# Reading an antibody interface on a CRM domain

The target is a CRM domain-containing protein from Bacillota, and the binder is an antibody Fv. Everything described here, structures and outcomes alike, is computed rather than measured.

Target sequence: MLTGKQRSYLKGLAQKIEPTVYIGKADLTENIIRSIDENLTANELVKGQIQEGSLLDPTEVCSELAEMLHAEFVAAIGRRFVLYRRARNPKNVKIELPKAPHK

Starting design: VH: EVQLVESGGGLVQPGGSLRLSCAASGFSTKAGFMHWVRQAPGKGLEWVAGILIGFSITYYADSVKGRFTISADTSKNTAYLQMNSLRAEDTAVYYCARSRAPPDDDETYWGQGTLVTVSS VL: DIQMTQSPSSLSASVGDRVTITCRASQDIGRYLAWYQQKPGKAPKLLISWASSLQSGVPSRFSGSGSGTDFTLTISSLQPEDFATYYCQQHNAYPYTFGQGTKVEIK

In silico complex, binder last:
Amino acid sequence: MLTGKQRSYLKGLAQKIEPTVYIGKADLTENIIRSIDENLTANELVKGQIQEGSLLDPTEVCSELAEMLHAEFVAAIGRRFVLYRRARNPKNVKIELPKAPHK
Amino acid sequence: EVQLVESGGGLVQPGGSLRLSCAASGFSTKAGFMHWVRQAPGKGLEWVAGILIGFSITYYADSVKGRFTISADTSKNTAYLQMNSLRAEDTAVYYCARSRAPPDDDETYWGQGTLVTVSS
Amino acid sequence: DIQMTQSPSSLSASVGDRVTITCRASQDIGRYLAWYQQKPGKAPKLLISWASSLQSGVPSRFSGSGSGTDFTLTISSLQPEDFATYYCQQHNAYPYTFGQGTKVEIK
């Protein structure tokens, strides 16, 4: 869904924010999944971190969360991951992605 | 029309094993939560185990840790509860329950229950 | 573990009465509390999720309120079909836990 240009733009934005979601094995409840969904709805871009001592793989977690939450996988580097989901309500859109130049 | 159907209950001696199945129809079990909840005769509800499908991450009540194993087979749209080292206090009706993750939050669905009796 | 304490354990009421059931969590669970109805011989039925969200197909005489540690289920005008046992459940943290149940009997 995201173009390479759009993905690079989102990675750049994500470098400027701190993680707001921390995930260990014990933290993957309906509660934490809902919290991520609400963060995506409010901010469109969410950075999370897999806590030390967890056996969870950040790329697998990010990929599964993206599919589950209908979000875009932006990046997974070290213990951190980044998800993006455009707000449905145009009034809540906070991030303008670079447009595809053709068409 | 979502349906969950439990099976595999029966009579077993203390120390024995049973495997319960929860077959789903009307939706995919590839993502979301599946839980087992039991109810001893005349008693309240007790959450037993949960699995976050897709991640294959499992959680257990202290009363069953080390004895029970929850799993899912997405190709068969079915979740399982392997029960080992059964005790009399494990006697209960076992229900499976399924919910989807946000943003697809639907109602939580429950099966009809399957009776497990652990008795000499 | 988070303990859920329901009150009362049982009650008797007449058709048309307002019924209130309370549930207290041993620690802050935010709004991650569900209410279930169970009739004899049947699986539990979800009435209310997220403390106050009425499930599809549940009559509007049922309502839920509360956050943090104190929660209430209200039946505004009790009907004969409301004879059942009611359970609260927290799903804020594993292990998920239920209250002990409240049996509602119709006079």
């Amino acid at each position: 869904m995201l173009t390479g240009k759009q993905r690079s733009y989102l990675k750049g934005l994500a470098q400027k924010i701190e993680p707001t979601v921390y995930i260990g094995k014990a933290d993957l409840t309906e509660n934490i999944i809902r919290s991520i969904d609400e963060n995506l709805t409010a901010n469109e871009l969410v950075k999370g971190q897999i806590q030390e001592g967890s056996l969870l793989d950040p790329t697998e977690v990010c990929s599964e969360l993206a599919e589950m939450l209908h979000a875009e996988f932006v990046a997974a580097i070290g213990r951190r991951f980044v998800l993006y989901r455009r707000a449905r309500n145009p009034k809540n859109v906070k991030i303008e992605l670079p447009k595809a130049p053709h068409k | 029309e979502v349906q969950l159907v439990e099976s595999g209950g029966g009579l077993v001696q203390p120390g024995g094993s049973l495997r319960l199945s929860c077959a789903a129809s009307g939706f995919s079990t590839k993502a979301g939560f599946m839980h087992w909840v039991r109810q001893a005769p005349g008693k309240g509800l007790e959450w037993v185990a949960g699995i976050l499908i897709g991640f294959s991450i499992t959680y257990y009540a202290d009363s069953v840790k080390g004895r029970f194993t929850i799993s899912a087979d997405t190709s068969k749209n079915t979740a399982y509860l392997q029960m080992n080292s059964l005790r009399a206090e494990d006697t209960a009706v076992y229900y499976c329950a399924r919910s989807r993750a946000p943003p697809d939050d639907d109602e939580t669905y429950w099966g009809q229950g399957t009776l497990v009796t652990v008795s000499s | 573990d988070i303990q859920m304490t329901q009150s009362p354990s049982s009650l008797s009421a007449s058709v048309g009465d307002r019924v209130t059931i309370t549930c207290r969590a041993s620690q802050d669970i935010g709004r991650y509390l569900a209410w279930y109805q169970q009739k004899p011989g049947k699986a539990p039925k979800l009435l209310i999720s997220w403390a106050s969200s009425l499930q599809s197909g549940v009559p509007s005489r049922f309502s839920g309120s509360g956050s943090g540690t104190d929660f209430t289920l209200t039946i505004s005008s009790l009907q004969p079909e409301d004879f059942a046992t009611y359970y609260c459940q927290q799903h804020n943290a594993y292990p998920y836990t239920f209250g002990q149940g409240t049996k509602v009997e119709i006079k």

Binder residues carry H: or L: for the heavy or light chain, and target residues have no prefix. Numbering is sequential along each chain.

At the start, H:Phe33 rests against Thr29, Glu30 and Ile33, while H:His35 and L:Tyr96 hydrogen-bond to Glu30. CDR-H2 stretches from Lys25 to the helix bearing Glu64 and Met68. CDR-H3 reaches Arg34 and His70, and the light chain meets Asn31. Each mutant is built from, and compared with, the best design so far: the incumbent.

## CDR-H1 and the Glu30 patch

Problem: What does H:Phe33Arg do in CDR-H1?

Solution: It is predicted to bind far more weakly. The ring covered Thr29, Glu30 and Ile33, whereas the mutant has no reliable placement. Arginine could pair with Glu30 in principle, but probably cannot replace a flat nonpolar surface.

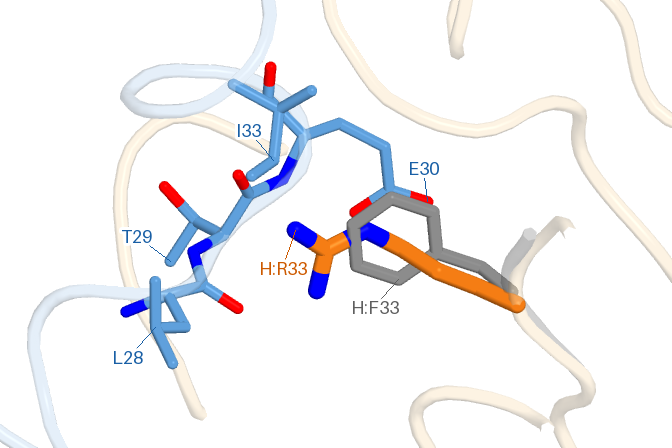
H:Phe33Arg overlaid on the earlier pose near Thr29, Glu30 and Ile33, with the old side chain gray, the new one orange and target residues blue. In every panel, a dashed line is a polar contact in that particular model; only those that persist from model to model count as bonds in the text.

Problem: What if H:Phe33Arg comes with L:His91Lys in CDR-L3?

Solution: This pair underperforms badly in silico. L:His91 only grazed Glu30 and Asn31, and the complex is again too uncertain to read. A second positive charge brings no rescue.

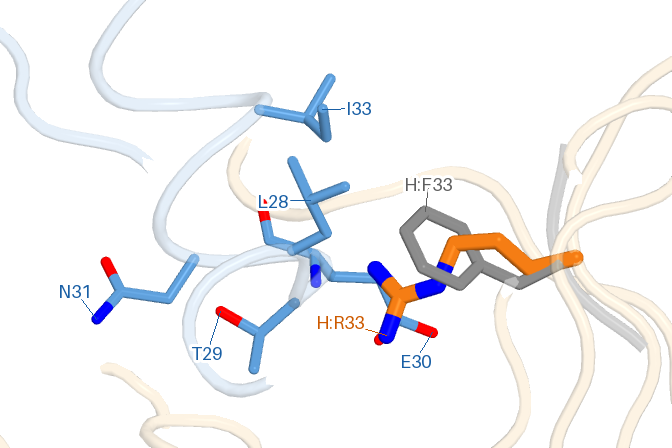
H:Phe33Arg overlaid on the earlier pose near Glu30, Asn31 and Ile33.

## CDR-H2 and CDR-H3

Problem: How does H:Phe55Leu fare in CDR-H2?

Solution: The modelled interaction gets much stronger, and this mutant becomes the incumbent. Phenylalanine touched Val61, Glu64, Leu65 and Met68; leucine sits against Glu60, Val61 and Glu64. Meanwhile, H:Arg100 gains a hydrogen bond to the Met68 backbone and H:Ala101 meets Glu30. A smaller hydrophobic group may let the neighboring loops settle better.

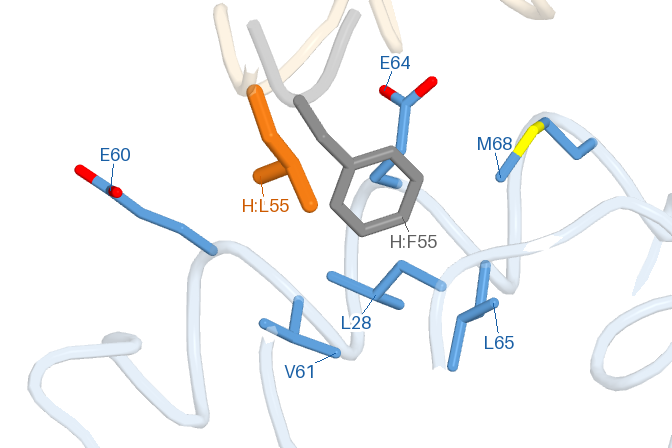
H:Phe55Leu beside Glu60, Val61, Glu64, Leu65 and Met68.

Problem: What follows from H:Pro103Leu in CDR-H3?

Solution: Binding is predicted to weaken. Leucine keeps proline's contacts with Leu69 and His70, but the new H:Arg100 and H:Ala101 contacts vanish, and H:Pro102 leaves Asp37. Proline's rigidity probably helps shape the loop.

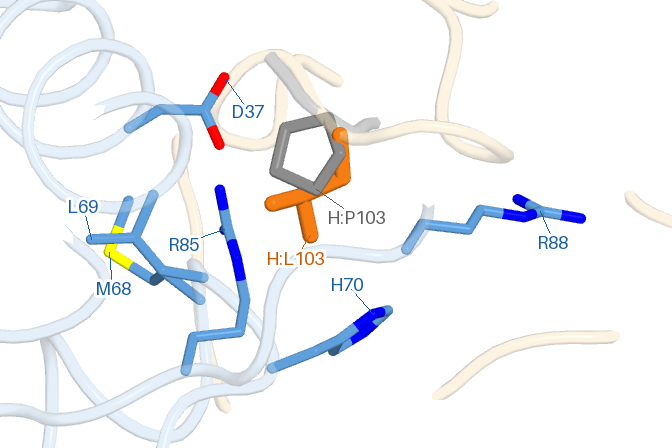
H:Pro103Leu near Asp37, Leu69 and His70.

Problem: And H:Leu55Ser, back in CDR-H2?

Solution: It underperforms by a wide margin in silico. Serine retains Glu64 but loses Glu60 and Val61, and H:Ile57 and H:Tyr59 lose contacts with Lys25. The site seems to want moderate nonpolar bulk, with leucine favored over both serine and phenylalanine.

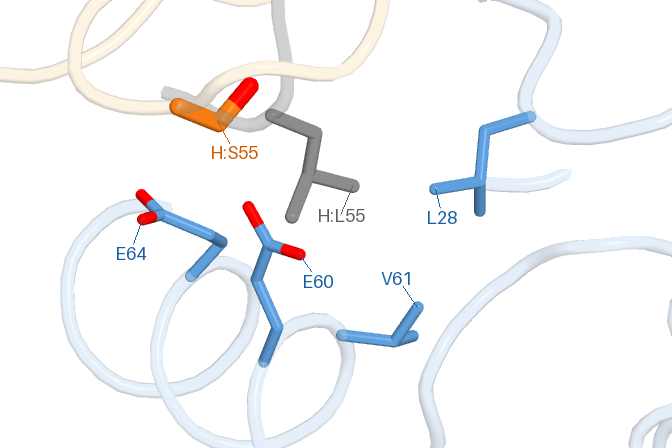
H:Leu55Ser facing Glu60, Val61 and Glu64.

## Across the heavy-chain loops

Problem: What happens when H:Phe33Leu joins H:Asp105Glu in CDR-H3?

Solution: The pair is predicted to bind much more weakly. The longer acid turns a glancing contact with Arg34 into a salt bridge. However, leucine keeps only Glu30 from the ring's footprint, which includes Leu28 in the incumbent, and H:His35 loses its bond to Glu30. A new salt bridge does not guarantee a better interface.

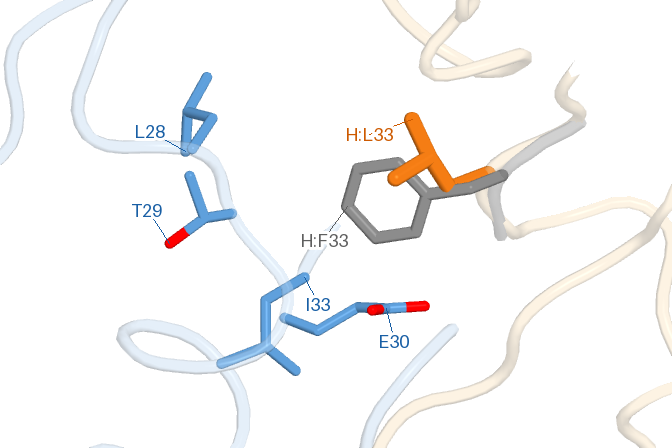
H:Phe33Leu near Leu28, Thr29, Glu30 and Ile33.

Problem: What is the effect of H:Gly32Ala in CDR-H1?

Solution: The modelled interaction gets weaker. Glycine brushed Glu64 and Met68; alanine makes no lasting contact, and neighboring H:Phe33 loses Leu28. Even a methyl group may disturb a loop shape that glycine permits.

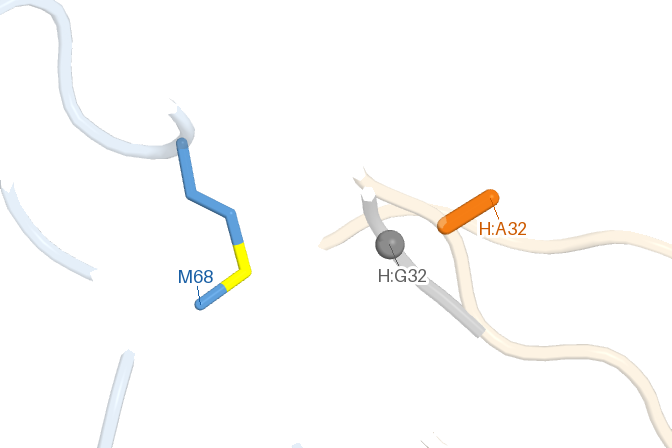
H:Gly32Ala near Met68.

Problem: How do H:Pro102Thr and H:Asp104Glu act together in CDR-H3?

Solution: Predicted binding is essentially unchanged, so the incumbent stays. Threonine gives up proline's contacts with Arg34 and Asp37 and only skims Met68, while glutamate preserves the hydrogen bond to His70. H:Pro103 picks up Asp37 and H:Asp106 pairs with Arg34, perhaps offsetting the losses.

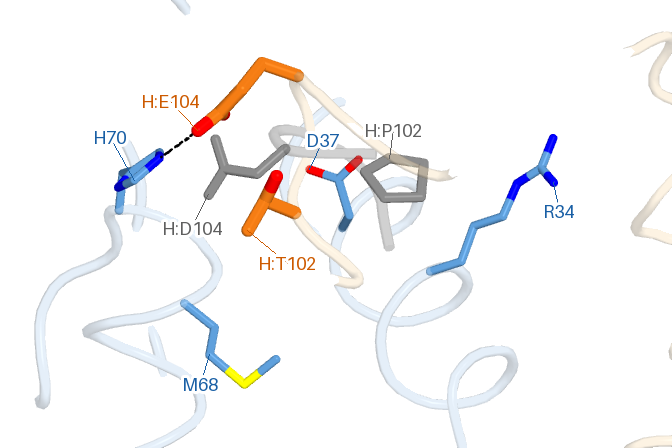
H:Pro102Thr and H:Asp104Glu among Arg34, Asp37, Met68 and His70.

Problem: What does H:Gly54Glu bring to CDR-H2?

Solution: It underperforms in silico. Glycine hardly reached Glu64, whereas glutamate lies against both Glu64 and Met68, and H:Leu52 loses Met68. Placing one acid beside another plausibly costs more than the added contact returns.

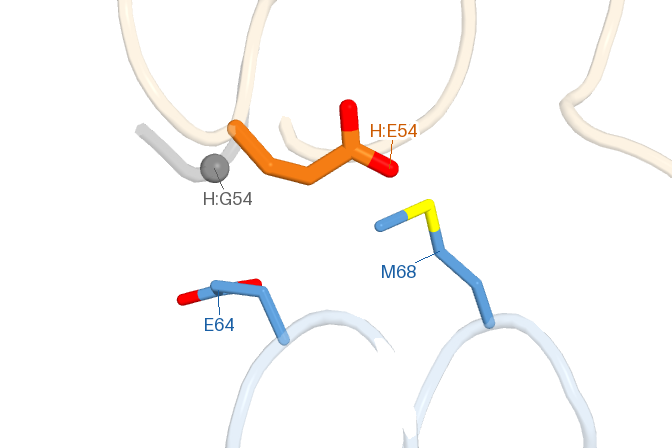
H:Gly54Glu beside Glu64 and Met68.

Problem: How does H:Phe33Leu behave alone?

Solution: It is predicted to weaken binding greatly. Leucine still reaches Thr29, Glu30 and Ile33 but misses Leu28, and H:Ala101 loses Glu30 and Ile33. Since arginine also fares poorly, the broad aromatic ring appears to matter beyond simple hydrophobicity.

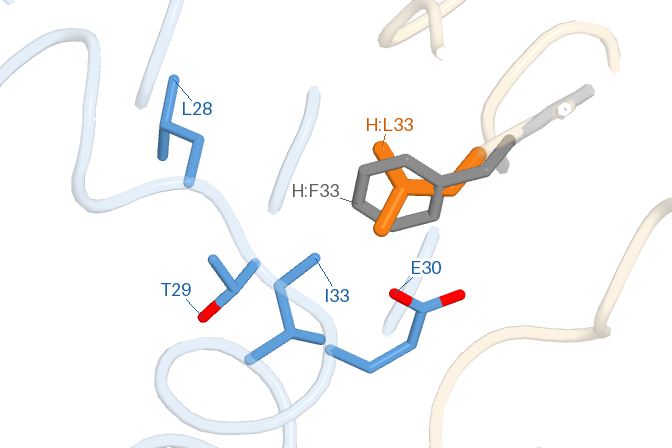
H:Phe33Leu against Leu28, Thr29, Glu30 and Ile33.

## The light chain and the interface edges

Problem: What comes of L:Tyr96Val in CDR-L3?

Solution: The mutant is predicted to bind more weakly. Tyrosine lay against Thr29 and Glu30 and hydrogen-bonded to the latter. Valine, short and lacking a hydroxyl, holds neither residue.

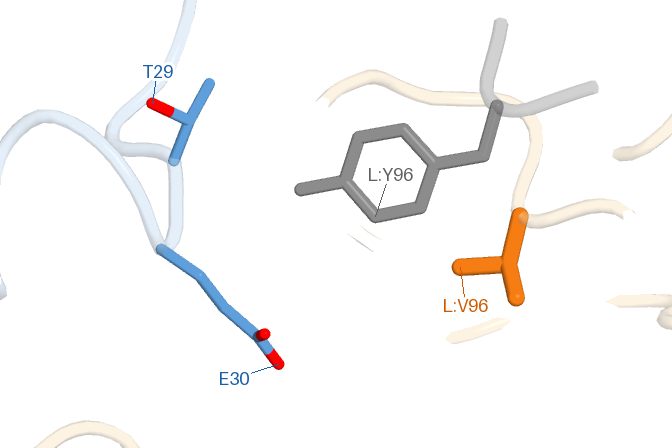
L:Tyr96Val near Thr29 and Glu30.

Problem: What about H:Asp104Pro in CDR-H3 with L:Tyr32Glu in CDR-L1?

Solution: The modelled interaction gets far weaker. The aspartate bonded to His70 and the tyrosine covered Asn31, but the mutant cannot be placed with confidence. Proline removes a hydrogen-bonding side chain and glutamate removes a ring; either or both could be responsible.

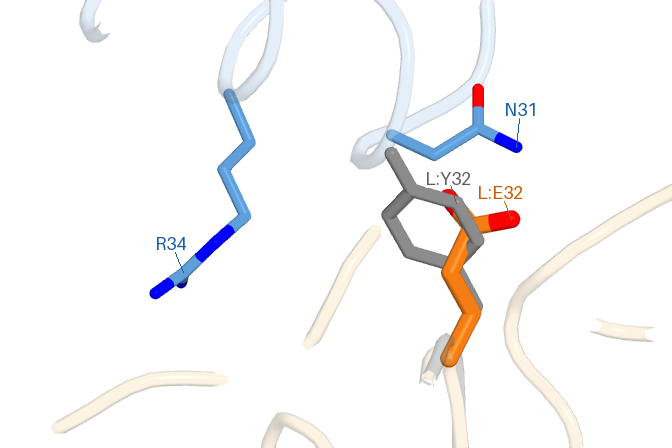
L:Tyr32Glu overlaid on the earlier pose near Asn31 and Arg34.

Problem: Where does H:Thr58Phe in CDR-H2 lead?

Solution: It underperforms the incumbent in silico. Both side chains make only marginal contact with Lys25, and H:Tyr59 gains a bond to the Leu28 backbone. These contacts do not explain the decline.

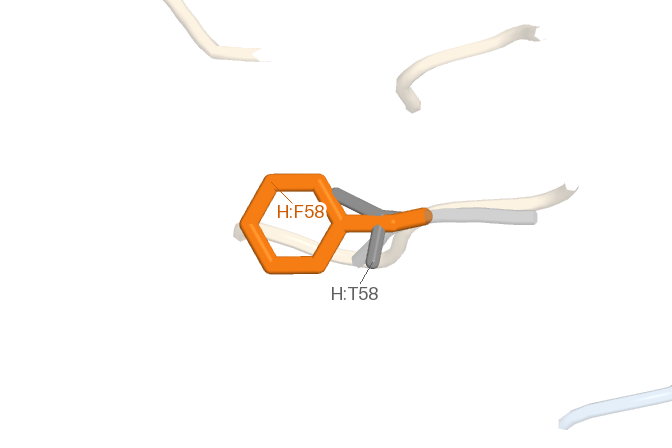
H:Thr58Phe, with no target residue close enough to be drawn.

## The Glu64–Met68 helix and its surroundings

Problem: What results from H:Ala31His in CDR-H1 together with H:Pro102Thr?

Solution: The pair is predicted to strengthen binding, and both substitutions enter the incumbent. Alanine only skimmed Glu64, Glu67 and Met68; histidine rests against all three and hydrogen-bonds to Glu64. Threonine trades Arg34 and Asp37 for Met68, and L:His91 gains bonds to Asn31. Histidine's polar ring looks suited to this acidic patch, but neither substitution is tested alone, so credit cannot be divided.

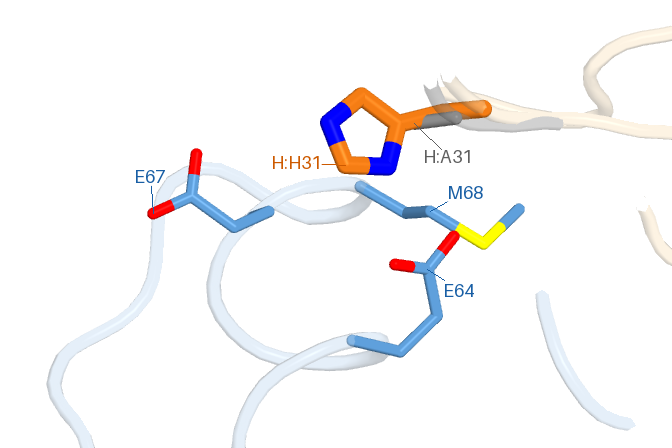
H:Ala31His beside Glu64, Glu67 and Met68.

Problem: How do H:Leu52His in CDR-H2 and L:Tyr32Trp perform?

Solution: Together they are predicted to bind more weakly. Histidine keeps Leu28 but exchanges Met68 for Glu64. Tryptophan adds Arg34 to the Asn31 contact, while L:Trp50 loses Asn31. A polar ring may sit poorly between Leu28 and Met68, though the tryptophan could equally be the cause.

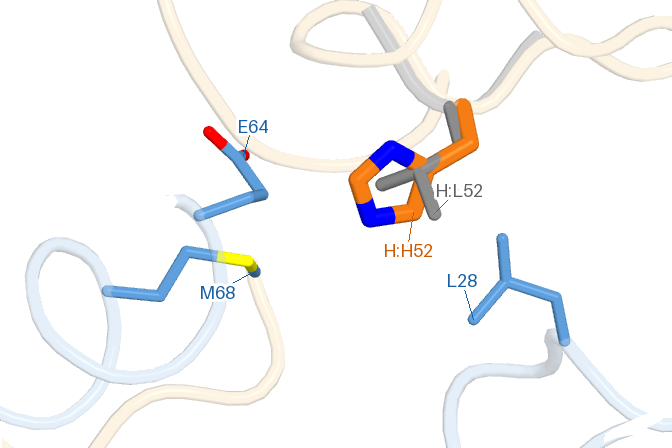
H:Leu52His among Leu28, Glu64 and Met68.

Problem: And H:Leu52Phe by itself?

Solution: It outperforms the incumbent in silico and replaces it. Phenylalanine retains Leu28 and Met68 and adds Glu64. Nearby, H:Lys30 forms a salt bridge with Glu67, and H:His31 hydrogen-bonds to the same residue. The larger nonpolar ring probably fills this space more completely.

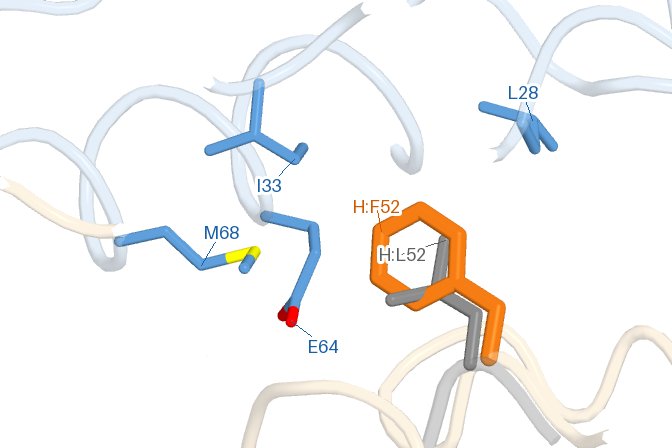
H:Leu52Phe among Leu28, Ile33, Glu64 and Met68.

Problem: What does H:Tyr59Leu do in CDR-H2?

Solution: Predicted binding weakens sharply. Tyrosine leaned on Lys25 and hydrogen-bonded to its backbone, and the mutant yields no dependable binding geometry. Leucine has neither the hydroxyl nor the reach, which suggests that tyrosine anchors this edge.

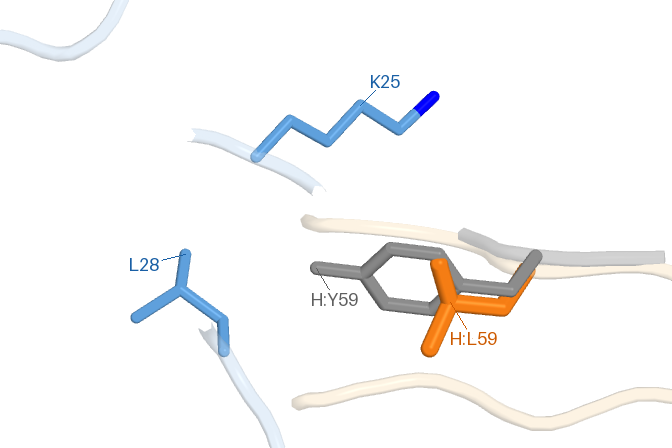
H:Tyr59Leu overlaid on the earlier pose near Lys25 and Leu28.

Problem: What is the outcome of H:Gly32Leu with H:Arg100Lys in CDR-H3?

Solution: The modelled interaction gets weaker. Leucine loses glycine's faint touch on Met68, and lysine brushes Glu30 where arginine brushed Ile33 and Met68. The salt bridges from H:Lys30 to Glu67 and from H:Asp106 to Arg34 disappear. This fits a preference for glycine at H:32, although the lysine may contribute.

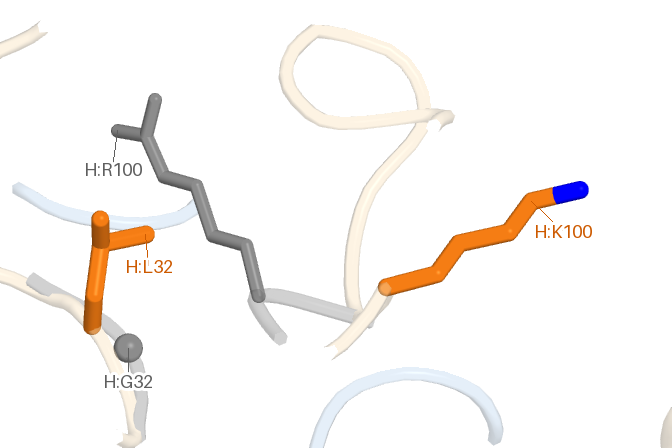
H:Gly32Leu and H:Arg100Lys with the old binder overlaid on the new pose, and no target residue close enough to be drawn.

## What the target wants

The best design carries H:Ala31His, H:Leu52Phe, H:Phe55Leu and H:Pro102Thr. It has a confidently modelled interface and is predicted to bind far more tightly than the starting design.

Final design: VH: EVQLVESGGGLVQPGGSLRLSCAASGFSTKHGFMHWVRQAPGKGLEWVAGIFIGLSITYYADSVKGRFTISADTSKNTAYLQMNSLRAEDTAVYYCARSRATPDDDETYWGQGTLVTVSS VL: DIQMTQSPSSLSASVGDRVTITCRASQDIGRYLAWYQQKPGKAPKLLISWASSLQSGVPSRFSGSGSGTDFTLTISSLQPEDFATYYCQQHNAYPYTFGQGTKVEIK

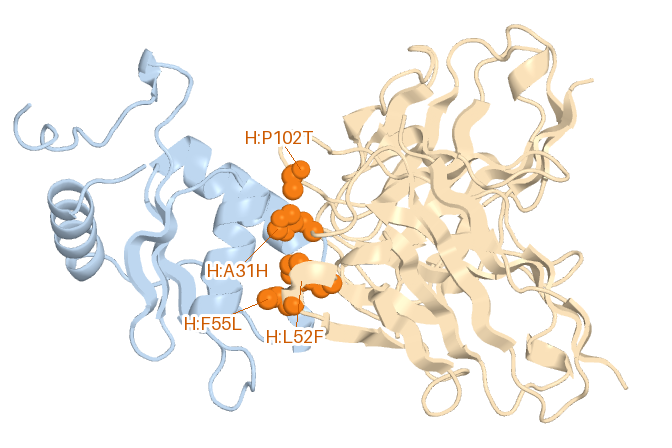
The final complex, with the target pale blue, the binder pale orange and side chains that differ from the start as orange spheres.

The predictions favor aromatic coverage of the stretch from Lys25 to Ile33: phenylalanine at H:33, and tyrosines at H:59 and L:96 that also hydrogen-bond to the Lys25 backbone and to Glu30. Along the helix bearing Glu64, they favor leucine at H:55 against Val61 and phenylalanine at H:52 between Leu28 and Met68. Histidine at H:31, facing Glu64 and Glu67, is favored in combination with threonine at H:102.

The predictions also support keeping glycine at H:32 and H:54, proline at H:103 and threonine at H:58. They disfavor an added acid beside Glu64, arginine or leucine at H:33, and either serine or phenylalanine at H:55. Extra contacts alone are a poor guide, because several substitutions gain one locally while the surrounding loops lose theirs.